# Side-chain changes in a minibinder for an RHS repeat protein

The starting design is a helical minibinder of 84 residues that lies across the strands and loops of an RHS repeat domain-containing protein from Enterobacteriaceae. All structures here, and the direction of every shift in binding, are computed predictions that no measurement has confirmed.

Target sequence, possibly a single domain: YAEAGRLKAQTDAAGRRTEYRLHMASGAVTAVTGPDGRTVRYGYNSQRQVTSVTYPDGLRSSREYDERGRLTAETSRSGETTRYSYDDPASEL

Starting binder: SNKSYSELAKEAKEEIDRKAKERGITIDLSGLTENQLAELQMAIEAFKEARKNGDSEFAQEALIGFASSLLGEKWLDFMDIIKN

Co-folded model of the target and the binder:
């Protein structure tokens, strides 16, 4: 079988259903589908940190991390990027 | 820089533990590294700042990703305690 992922759903009092697709091994949310059928998708790095969020319109926010796991760049869905730098005394070995 | 990763991690643990206790639930943080807790706190702070500015959708979506990947089955309870 193709990988199906685990599906979890919640239905509110008004009967509106939200579906969550969960990574089979980690349980992390890989997709959220709202009552209107629109889907948000998530990407992760090997350290379980969020690297991307893809919105129903196809726009994407993203995050980049250094080897110590610190946030170094964050790009909004509008394309605006904020960058972070860290002085690291060990880098002058 | 303002806060260290150690300070951020401590803040996350204290806030989550306090709010979970107020709700009568437990959110187990013992499996998280200091870096993971610090990243979770940064996501919480981004959400709170964006909400103050009337633009929480972007930060909320990122917080869902961090919470679900780090907190296991309690991530929905976590979202509820943070959003309130």
């Amino acid at each position: 079988y193709a990988e199906a992922g685990r599906l979890k759903a919640q239905t509110d009092a008004a009967g509106r259903r939200t579906e969550y697709r969960l990574h089979m091994a980690s349980g992390a949310v890989t997709a959220v589908t709202g009552p209107d059928g629109r889907t948000v998708r998530y990407g992760y790095n090997s350290q379980r940190q969020v690297t991307s969020v893809t919105y129903p319109d196809g726009l994407r926010s993203s995050r980049e991390y250094d080897e110590r796991g610190r946030l170094t760049a964050e790009t909004s869905r509008s394309g605006e990027t904020t960058r972070y730098s860290y002085d690291d005394p060990a880098s002058e070995l | 820089s303002n806060k260290s990763y150690s300070e951020l991690a401590k803040e996350a643990k204290e806030e989550i533990d306090r709010k979970a206790k107020e709700r009568g639930i437990t959110i187990d943080l013992s499996g998280l590294t200091e870096n993971q807790l610090a990243e979770l706190q940064m996501a919480i702070e981004a959400f709170k700042e964006a909400r103050k500015n009337g633009d929480s959708e972007f930060a909320q979506e990122a917080l869902i990703g961090f919470a679900s990947s780090l907190l296991g089955e309690k991530w929905l309870d976590f979202m509820d305690i943070i959003k309130n």

The binder's third helix supplies most of the interface: F58 and E61 meet target Y55, G65 hydrogen-bonds through its backbone to target Y44, F66 rests on target V50 and R63, and S68 and S69 hydrogen-bond to the target backbone. On one flank, binder Y5, N35 and M42 engage the loop holding target R68 to L71. On the other, in helix 4, binder W75 covers target Y20 and V29, and binder L76 reaches target K8 and Q10.

Each trial changes the binder and is compared with the parent sequence, the best design so far. Only improvements are carried forward.

## Trial 1

Can S69→P be regarded as beneficial for engaging the target?

Yes, it is predicted to be beneficial. Proline keeps serine's packing on target Y44 and a hydrogen bond with R48, and adds packing against target A28 and R48. Binder W75 also gains target L22. The compact ring probably fills this site more snugly. P69 joins the parent sequence.

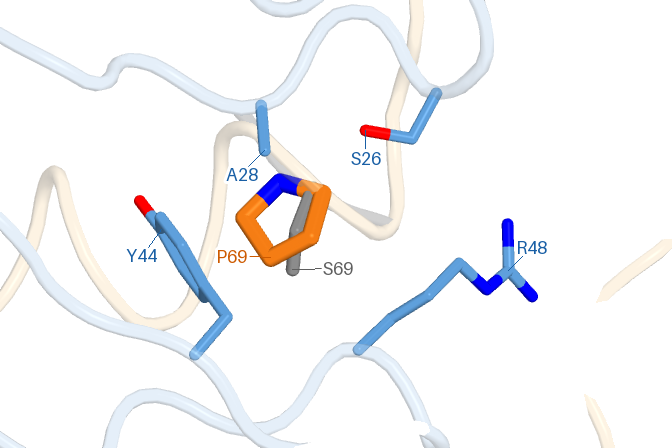
S69→P, with the old side chain gray, the new one orange and target S26, A28, Y44 and R48 blue. Throughout, dashed lines are the polar contacts of just the one model drawn; the text follows the consensus of the predictions, so the two can differ.

## Trial 2

Put plainly, does P69→Q help or harm binding?

It harms predicted binding severely. The variant cannot be placed reliably on the target, so there are no new contacts to interpret. A long, flexible glutamine may not fit where proline nestles among target A28, Y44 and R48.

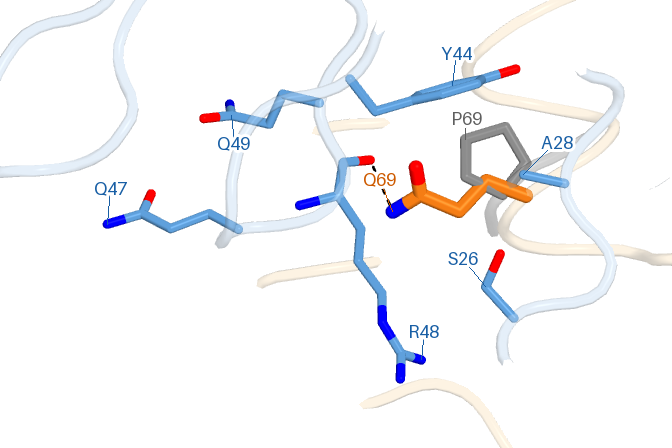
P69→Q near target A28, Y44, R48 and Q49.

## Trial 3

Is L76→E predicted to strengthen or weaken binding?

It is predicted to weaken it. Leucine lies against target K8 and Y20. Glutamate forms a salt bridge with K8 and a hydrogen bond to target Q10, but gives up Y20. These polar links apparently fail to repay the lost nonpolar packing.

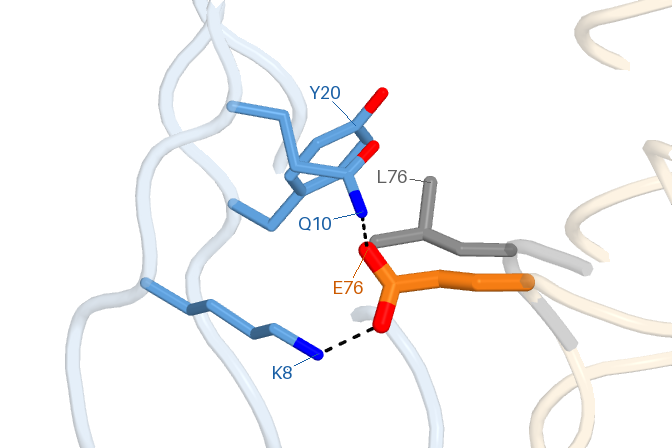
L76→E with target K8, Q10 and Y20.

## Trial 4

Can I64→A be considered beneficial?

No, it is predicted to be detrimental. In helix 3, isoleucine presses on target V29 and Y42, whereas alanine touches target Y20. The binder shifts, and its F58 leaves target Y55 and R77, suggesting that isoleucine helps seat the whole helix.

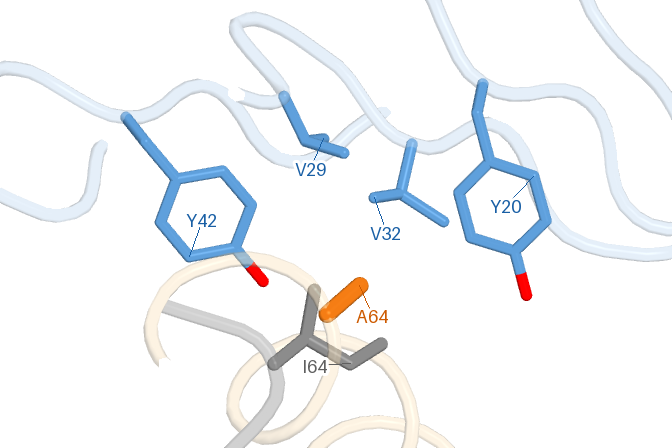
I64→A among target Y20, V29, V32 and Y42.

## Trial 5

Does E39→S help or harm binding?

Neither, really, according to the prediction. This helix 2 glutamate only grazes target Q49, G69 and R70, and serine only grazes G69, so there seems little to lose. The parent sequence keeps E39.

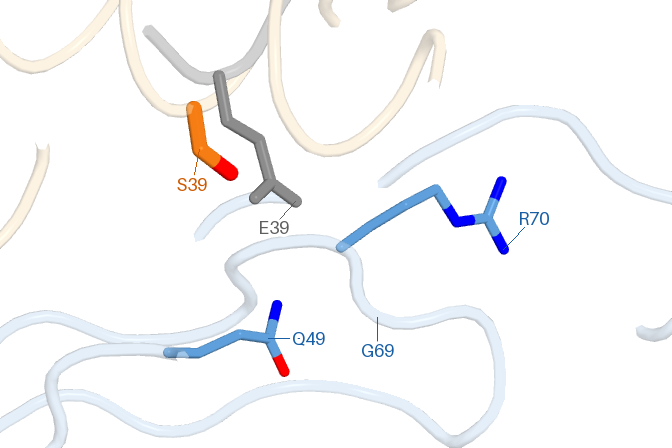
E39→S beside target Q49, G69 and R70.

## Trial 6

Is G65→I expected to strengthen or weaken binding?

It is expected to weaken it. Glycine just brushes target Y42, Y44 and V50. Isoleucine packs against Y42 and V50, but the binder moves: its F58 loses target Y55 and R77, and its E61 trades packing on target V40 for a hydrogen bond to Y55. The added bulk probably displaces the helix.

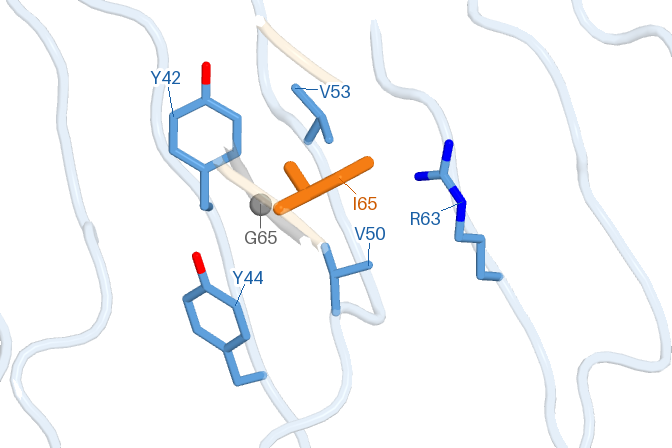
G65→I facing target Y42, Y44 and V50.

## Trial 7

Can S1→Y be counted as beneficial?

No, its computed effect is detrimental. Serine, at the binder's amino terminus, has no lasting contact with the target, while tyrosine reaches target Y84. That added contact does not explain the decline.

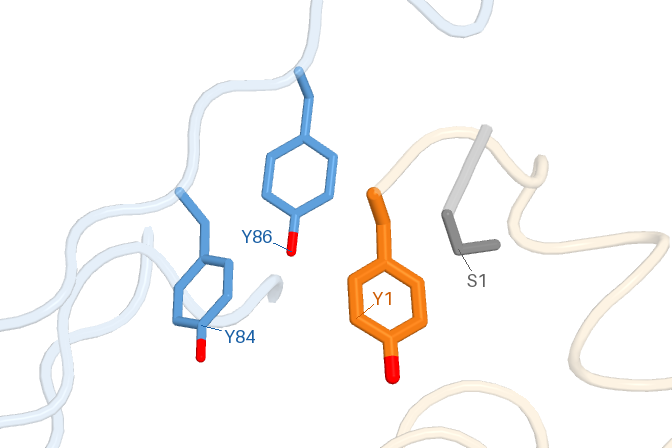
S1→Y near target Y84 and Y86, with the old binder laid onto the new pose.

## Trial 8

Does S4→Y + I64→R help or harm binding?

The pair harms predicted binding. Loop position 4 gains packing on target D87 and D88. Arginine at 64 keeps target Y42 but swaps V29 for V32, while binder F58 loses target R77. A charge may be unwelcome among these valines, though the two changes' effects cannot be separated.

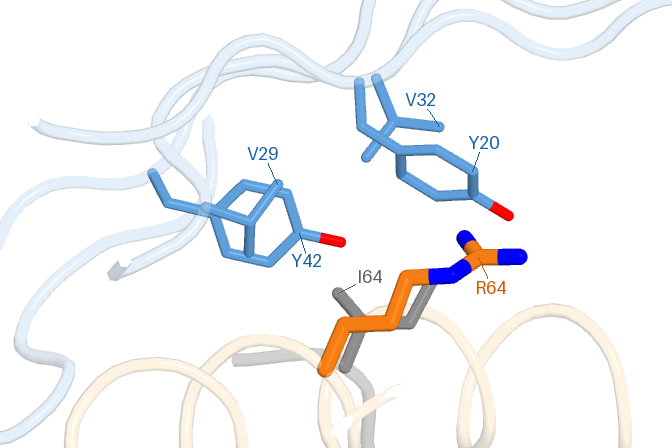
I64→R with target Y20, V29, V32 and Y42.

## Trial 9

Is the W75→F variant predicted to bind more strongly or more weakly?

More weakly, by prediction. Tryptophan spans target Y20, L22 and V29, but phenylalanine retains only V29. A single ring seems too small to cover this nonpolar patch.

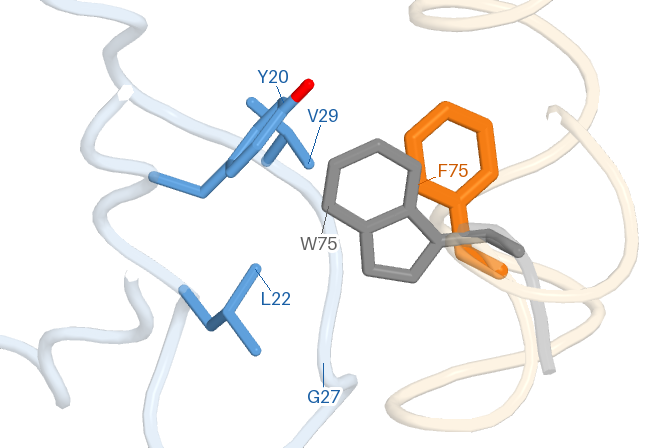
W75→F over target Y20, L22 and V29.

## Trial 10

Can F66→A be regarded as beneficial?

No, it is modelled as detrimental. Phenylalanine extends from helix 3 to target V50 and R63, while alanine makes no steady contact. The lost packing is the likely cost.

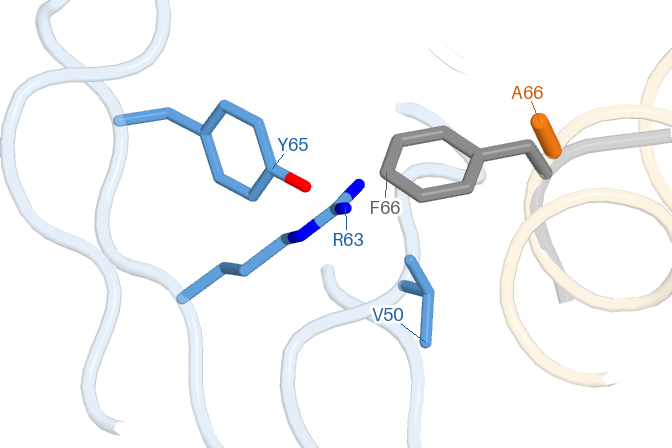
F66→A beside target V50, R63 and Y65.

## Trial 11

In plain terms, does W75→Y help or harm?

It is predicted to harm binding. Like phenylalanine, tyrosine holds target V29 and loses Y20 and L22. A new salt bridge between binder E73 and target R6 does not rescue it. Both replacements suggest that tryptophan's breadth matters more than simply being aromatic.

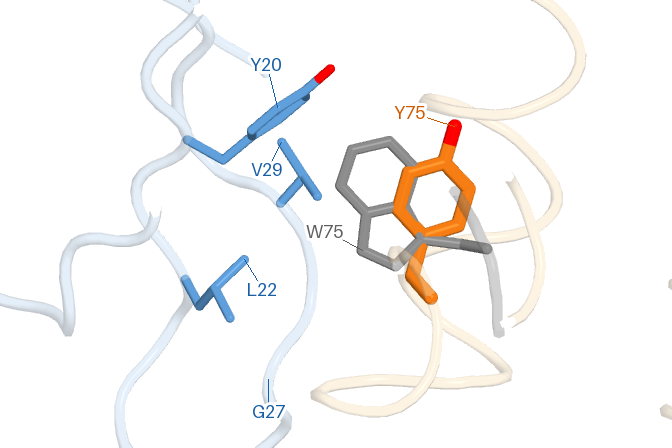
W75→Y over target Y20, L22 and V29.

## Trial 12

Is G65→Y + S68→V predicted to strengthen or weaken binding?

It is predicted to weaken it greatly, and no dependable bound arrangement emerges. In the parent sequence, S68 rests on target A28 and V29 and hydrogen-bonds to the V29 backbone. Valine lacks serine's hydroxyl, and tyrosine probably crowds position 65, but neither change can be blamed alone.

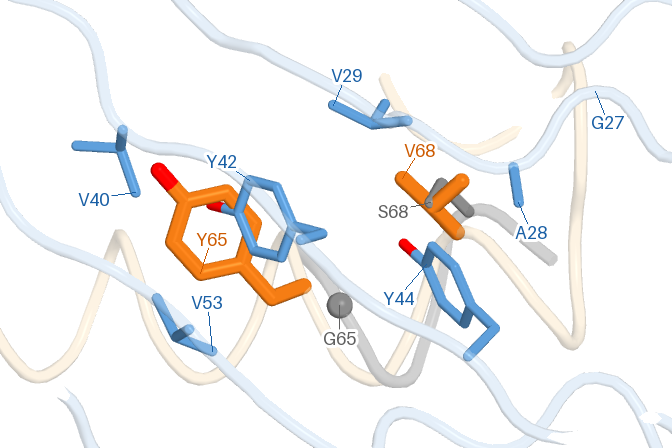
G65→Y + S68→V laid onto the earlier design's pose, near target A28, V29, Y42 and Y44.

## Trial 13

Can E61→Y be considered beneficial for engaging the target?

Yes, the prediction is favorable. Tyrosine keeps the packing on target V40 and Y55 and the backbone hydrogen bond to target Y42. It loses glutamate's other bond to Y42 and reaches target V32. This patch of valines and tyrosines probably prefers an uncharged, largely hydrophobic partner. Y61 enters the parent sequence.

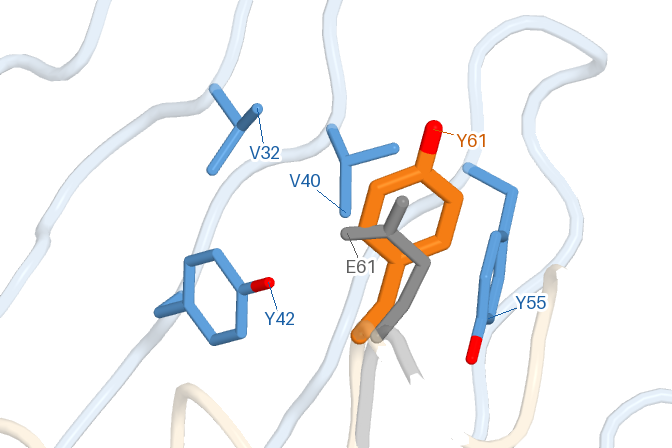
E61→Y among target V32, V40, Y42 and Y55.

## Trial 14

Does P69→S help or harm binding?

It harms modelled binding. Serine still touches target Y44 and hydrogen-bonds to the R48 backbone, but no longer packs against target A28 or R48. Although binder Y5 gains target R70 and Y86, the result mirrors trial 1 and supports proline's closer fit.

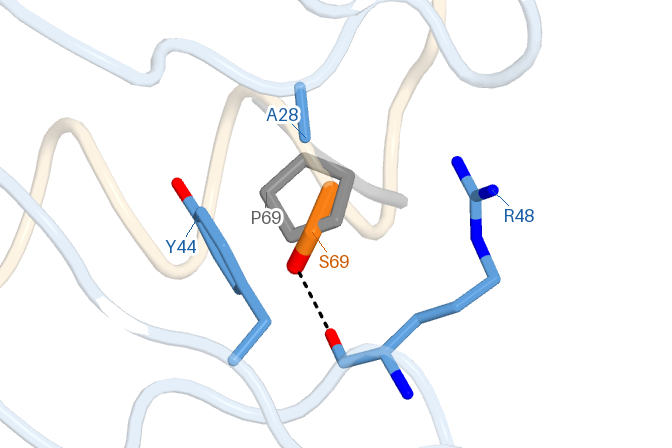
P69→S with target A28, Y44 and R48.

## Trial 15

Is F58→E + F66→I expected to strengthen or weaken binding?

It is expected to strengthen it. Glutamate preserves packing on target Y55 and R77, adds target S76, and forms both a salt bridge with R77 and a hydrogen bond to its backbone. Isoleucine only skims target V50 and R63, where phenylalanine packs. Binder Y5 gains target R70, L71 and Y86, while binder I64 and P69 lose packing on target Y42 and R48, respectively.

The charge pairing is a plausible cause, but neither change is tested alone. Both pass into the parent sequence.

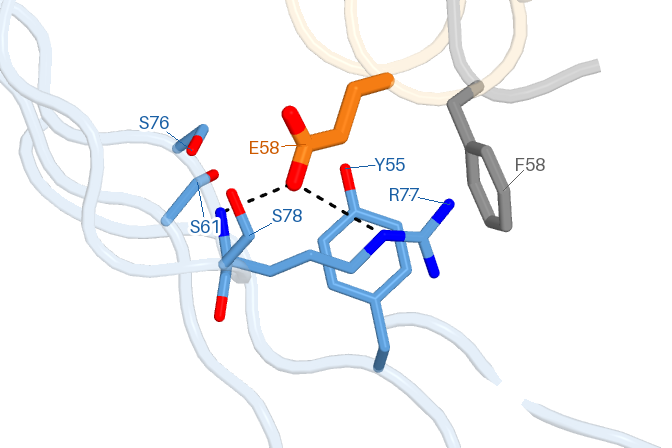
F58→E beside target Y55, S76 and R77.

## Trial 16

Can Y61→L be regarded as beneficial?

No, it is predicted to be inconsequential. Leucine matches tyrosine's contacts with target V32, V40, Y55 and Y42, although binder E58 loses its salt bridge to target R77. An aromatic ring appears unnecessary here. The parent sequence keeps Y61.

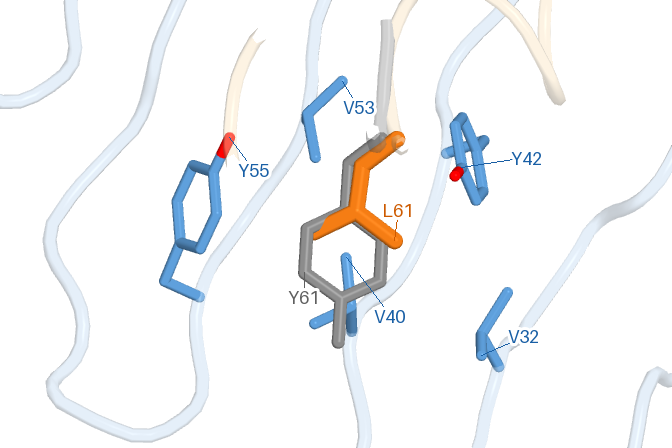
Y61→L among target V32, V40, Y42 and Y55.

## Trial 17

Does Y5→F + I64→W help or harm binding?

The pair is predicted to harm it. In helix 1, phenylalanine keeps target R70 and Y86 but, lacking a hydroxyl, loses the hydrogen bond to the target L71 backbone. Tryptophan at 64 exchanges target V29 for Y20 and V32, and binder M42 leaves target L71. Either change, or both, could be responsible.

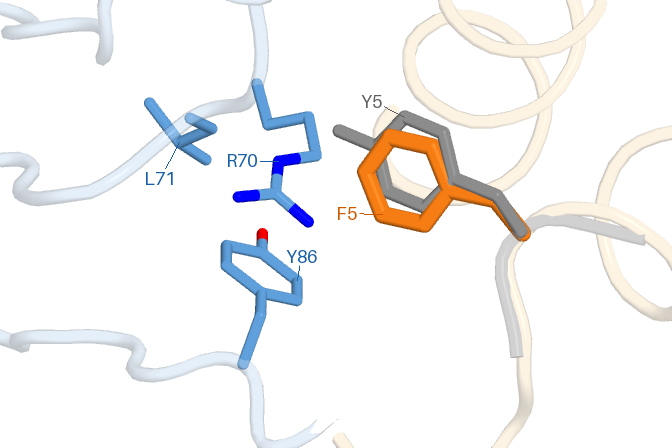
Y5→F with target R70, L71 and Y86.

## Trial 18

Is G65→T predicted to strengthen or weaken binding?

It is predicted to weaken it sharply. Packing on target Y42 and V50 replaces glycine's backbone hydrogen bond to target Y44. The binder shifts, its P69 regaining target R48 while its Y5 loses target R70, L71 and Y86. As with isoleucine, a side chain here seems to unseat the binder.

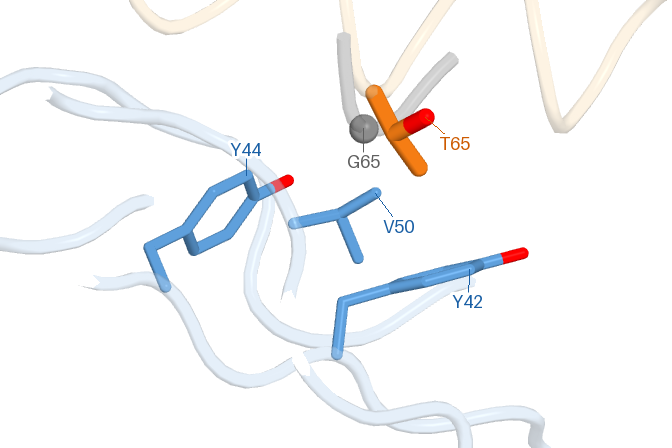
G65→T facing target Y42, Y44 and V50.

## Trial 19

Can Y61→M be counted as beneficial?

No, predicted binding stays about the same. Methionine retains target V40 and Y55 and the backbone bond to target Y42, but loses V32. Hydrophobic character thus seems more important than that particular contact. Y61 stays.

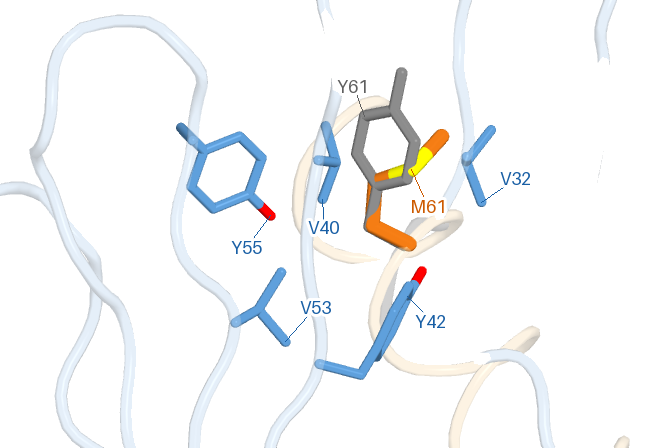
Y61→M among target V32, V40, Y42 and Y55.

## What the target wants from a binder

The best design carries F58→E + E61→Y + F66→I + S69→P and is predicted to bind far better than the start, with a confidently modelled interface.

Final sequence: SNKSYSELAKEAKEEIDRKAKERGITIDLSGLTENQLAELQMAIEAFKEARKNGDSEEAQYALIGIASPLLGEKWLDFMDIIKN

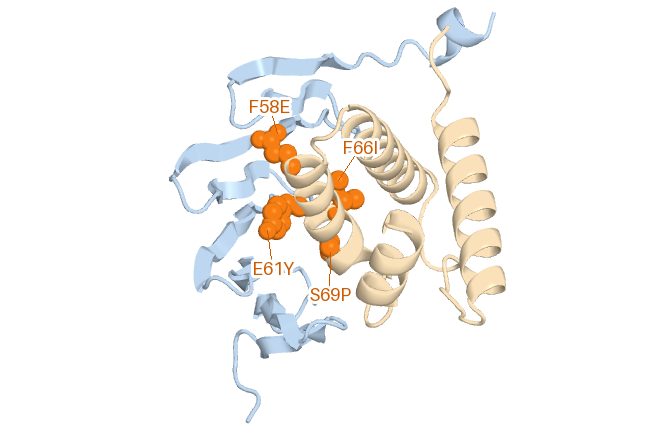
The final complex, with the target pale blue, the binder pale orange and side chains that differ from the start as orange spheres.

The predictions favor a binder whose third helix lies close against the target, with glycine at 65, isoleucine at 64 against target V29, and proline at 69 beside target A28. Position 61 suits an uncharged, hydrophobic side chain, with tyrosine, leucine and methionine about equal. Glutamate at 58, facing target R77, is favored together with isoleucine at 66. In helix 4, the preferences are broad tryptophan at 75 and leucine over glutamate at 76. The best design also keeps hydrogen bonds from binder Y5, N35 and S68 to the target backbone, though none is tested in isolation.

The predictions argue against added bulk at 65, alanine at 64 or 66, glutamine at 69, smaller rings at 75, and glutamate at 61 or 76. Extra contacts alone are no guarantee, as tyrosine at position 1 shows, so a change is best judged by how the whole binder sits afterward.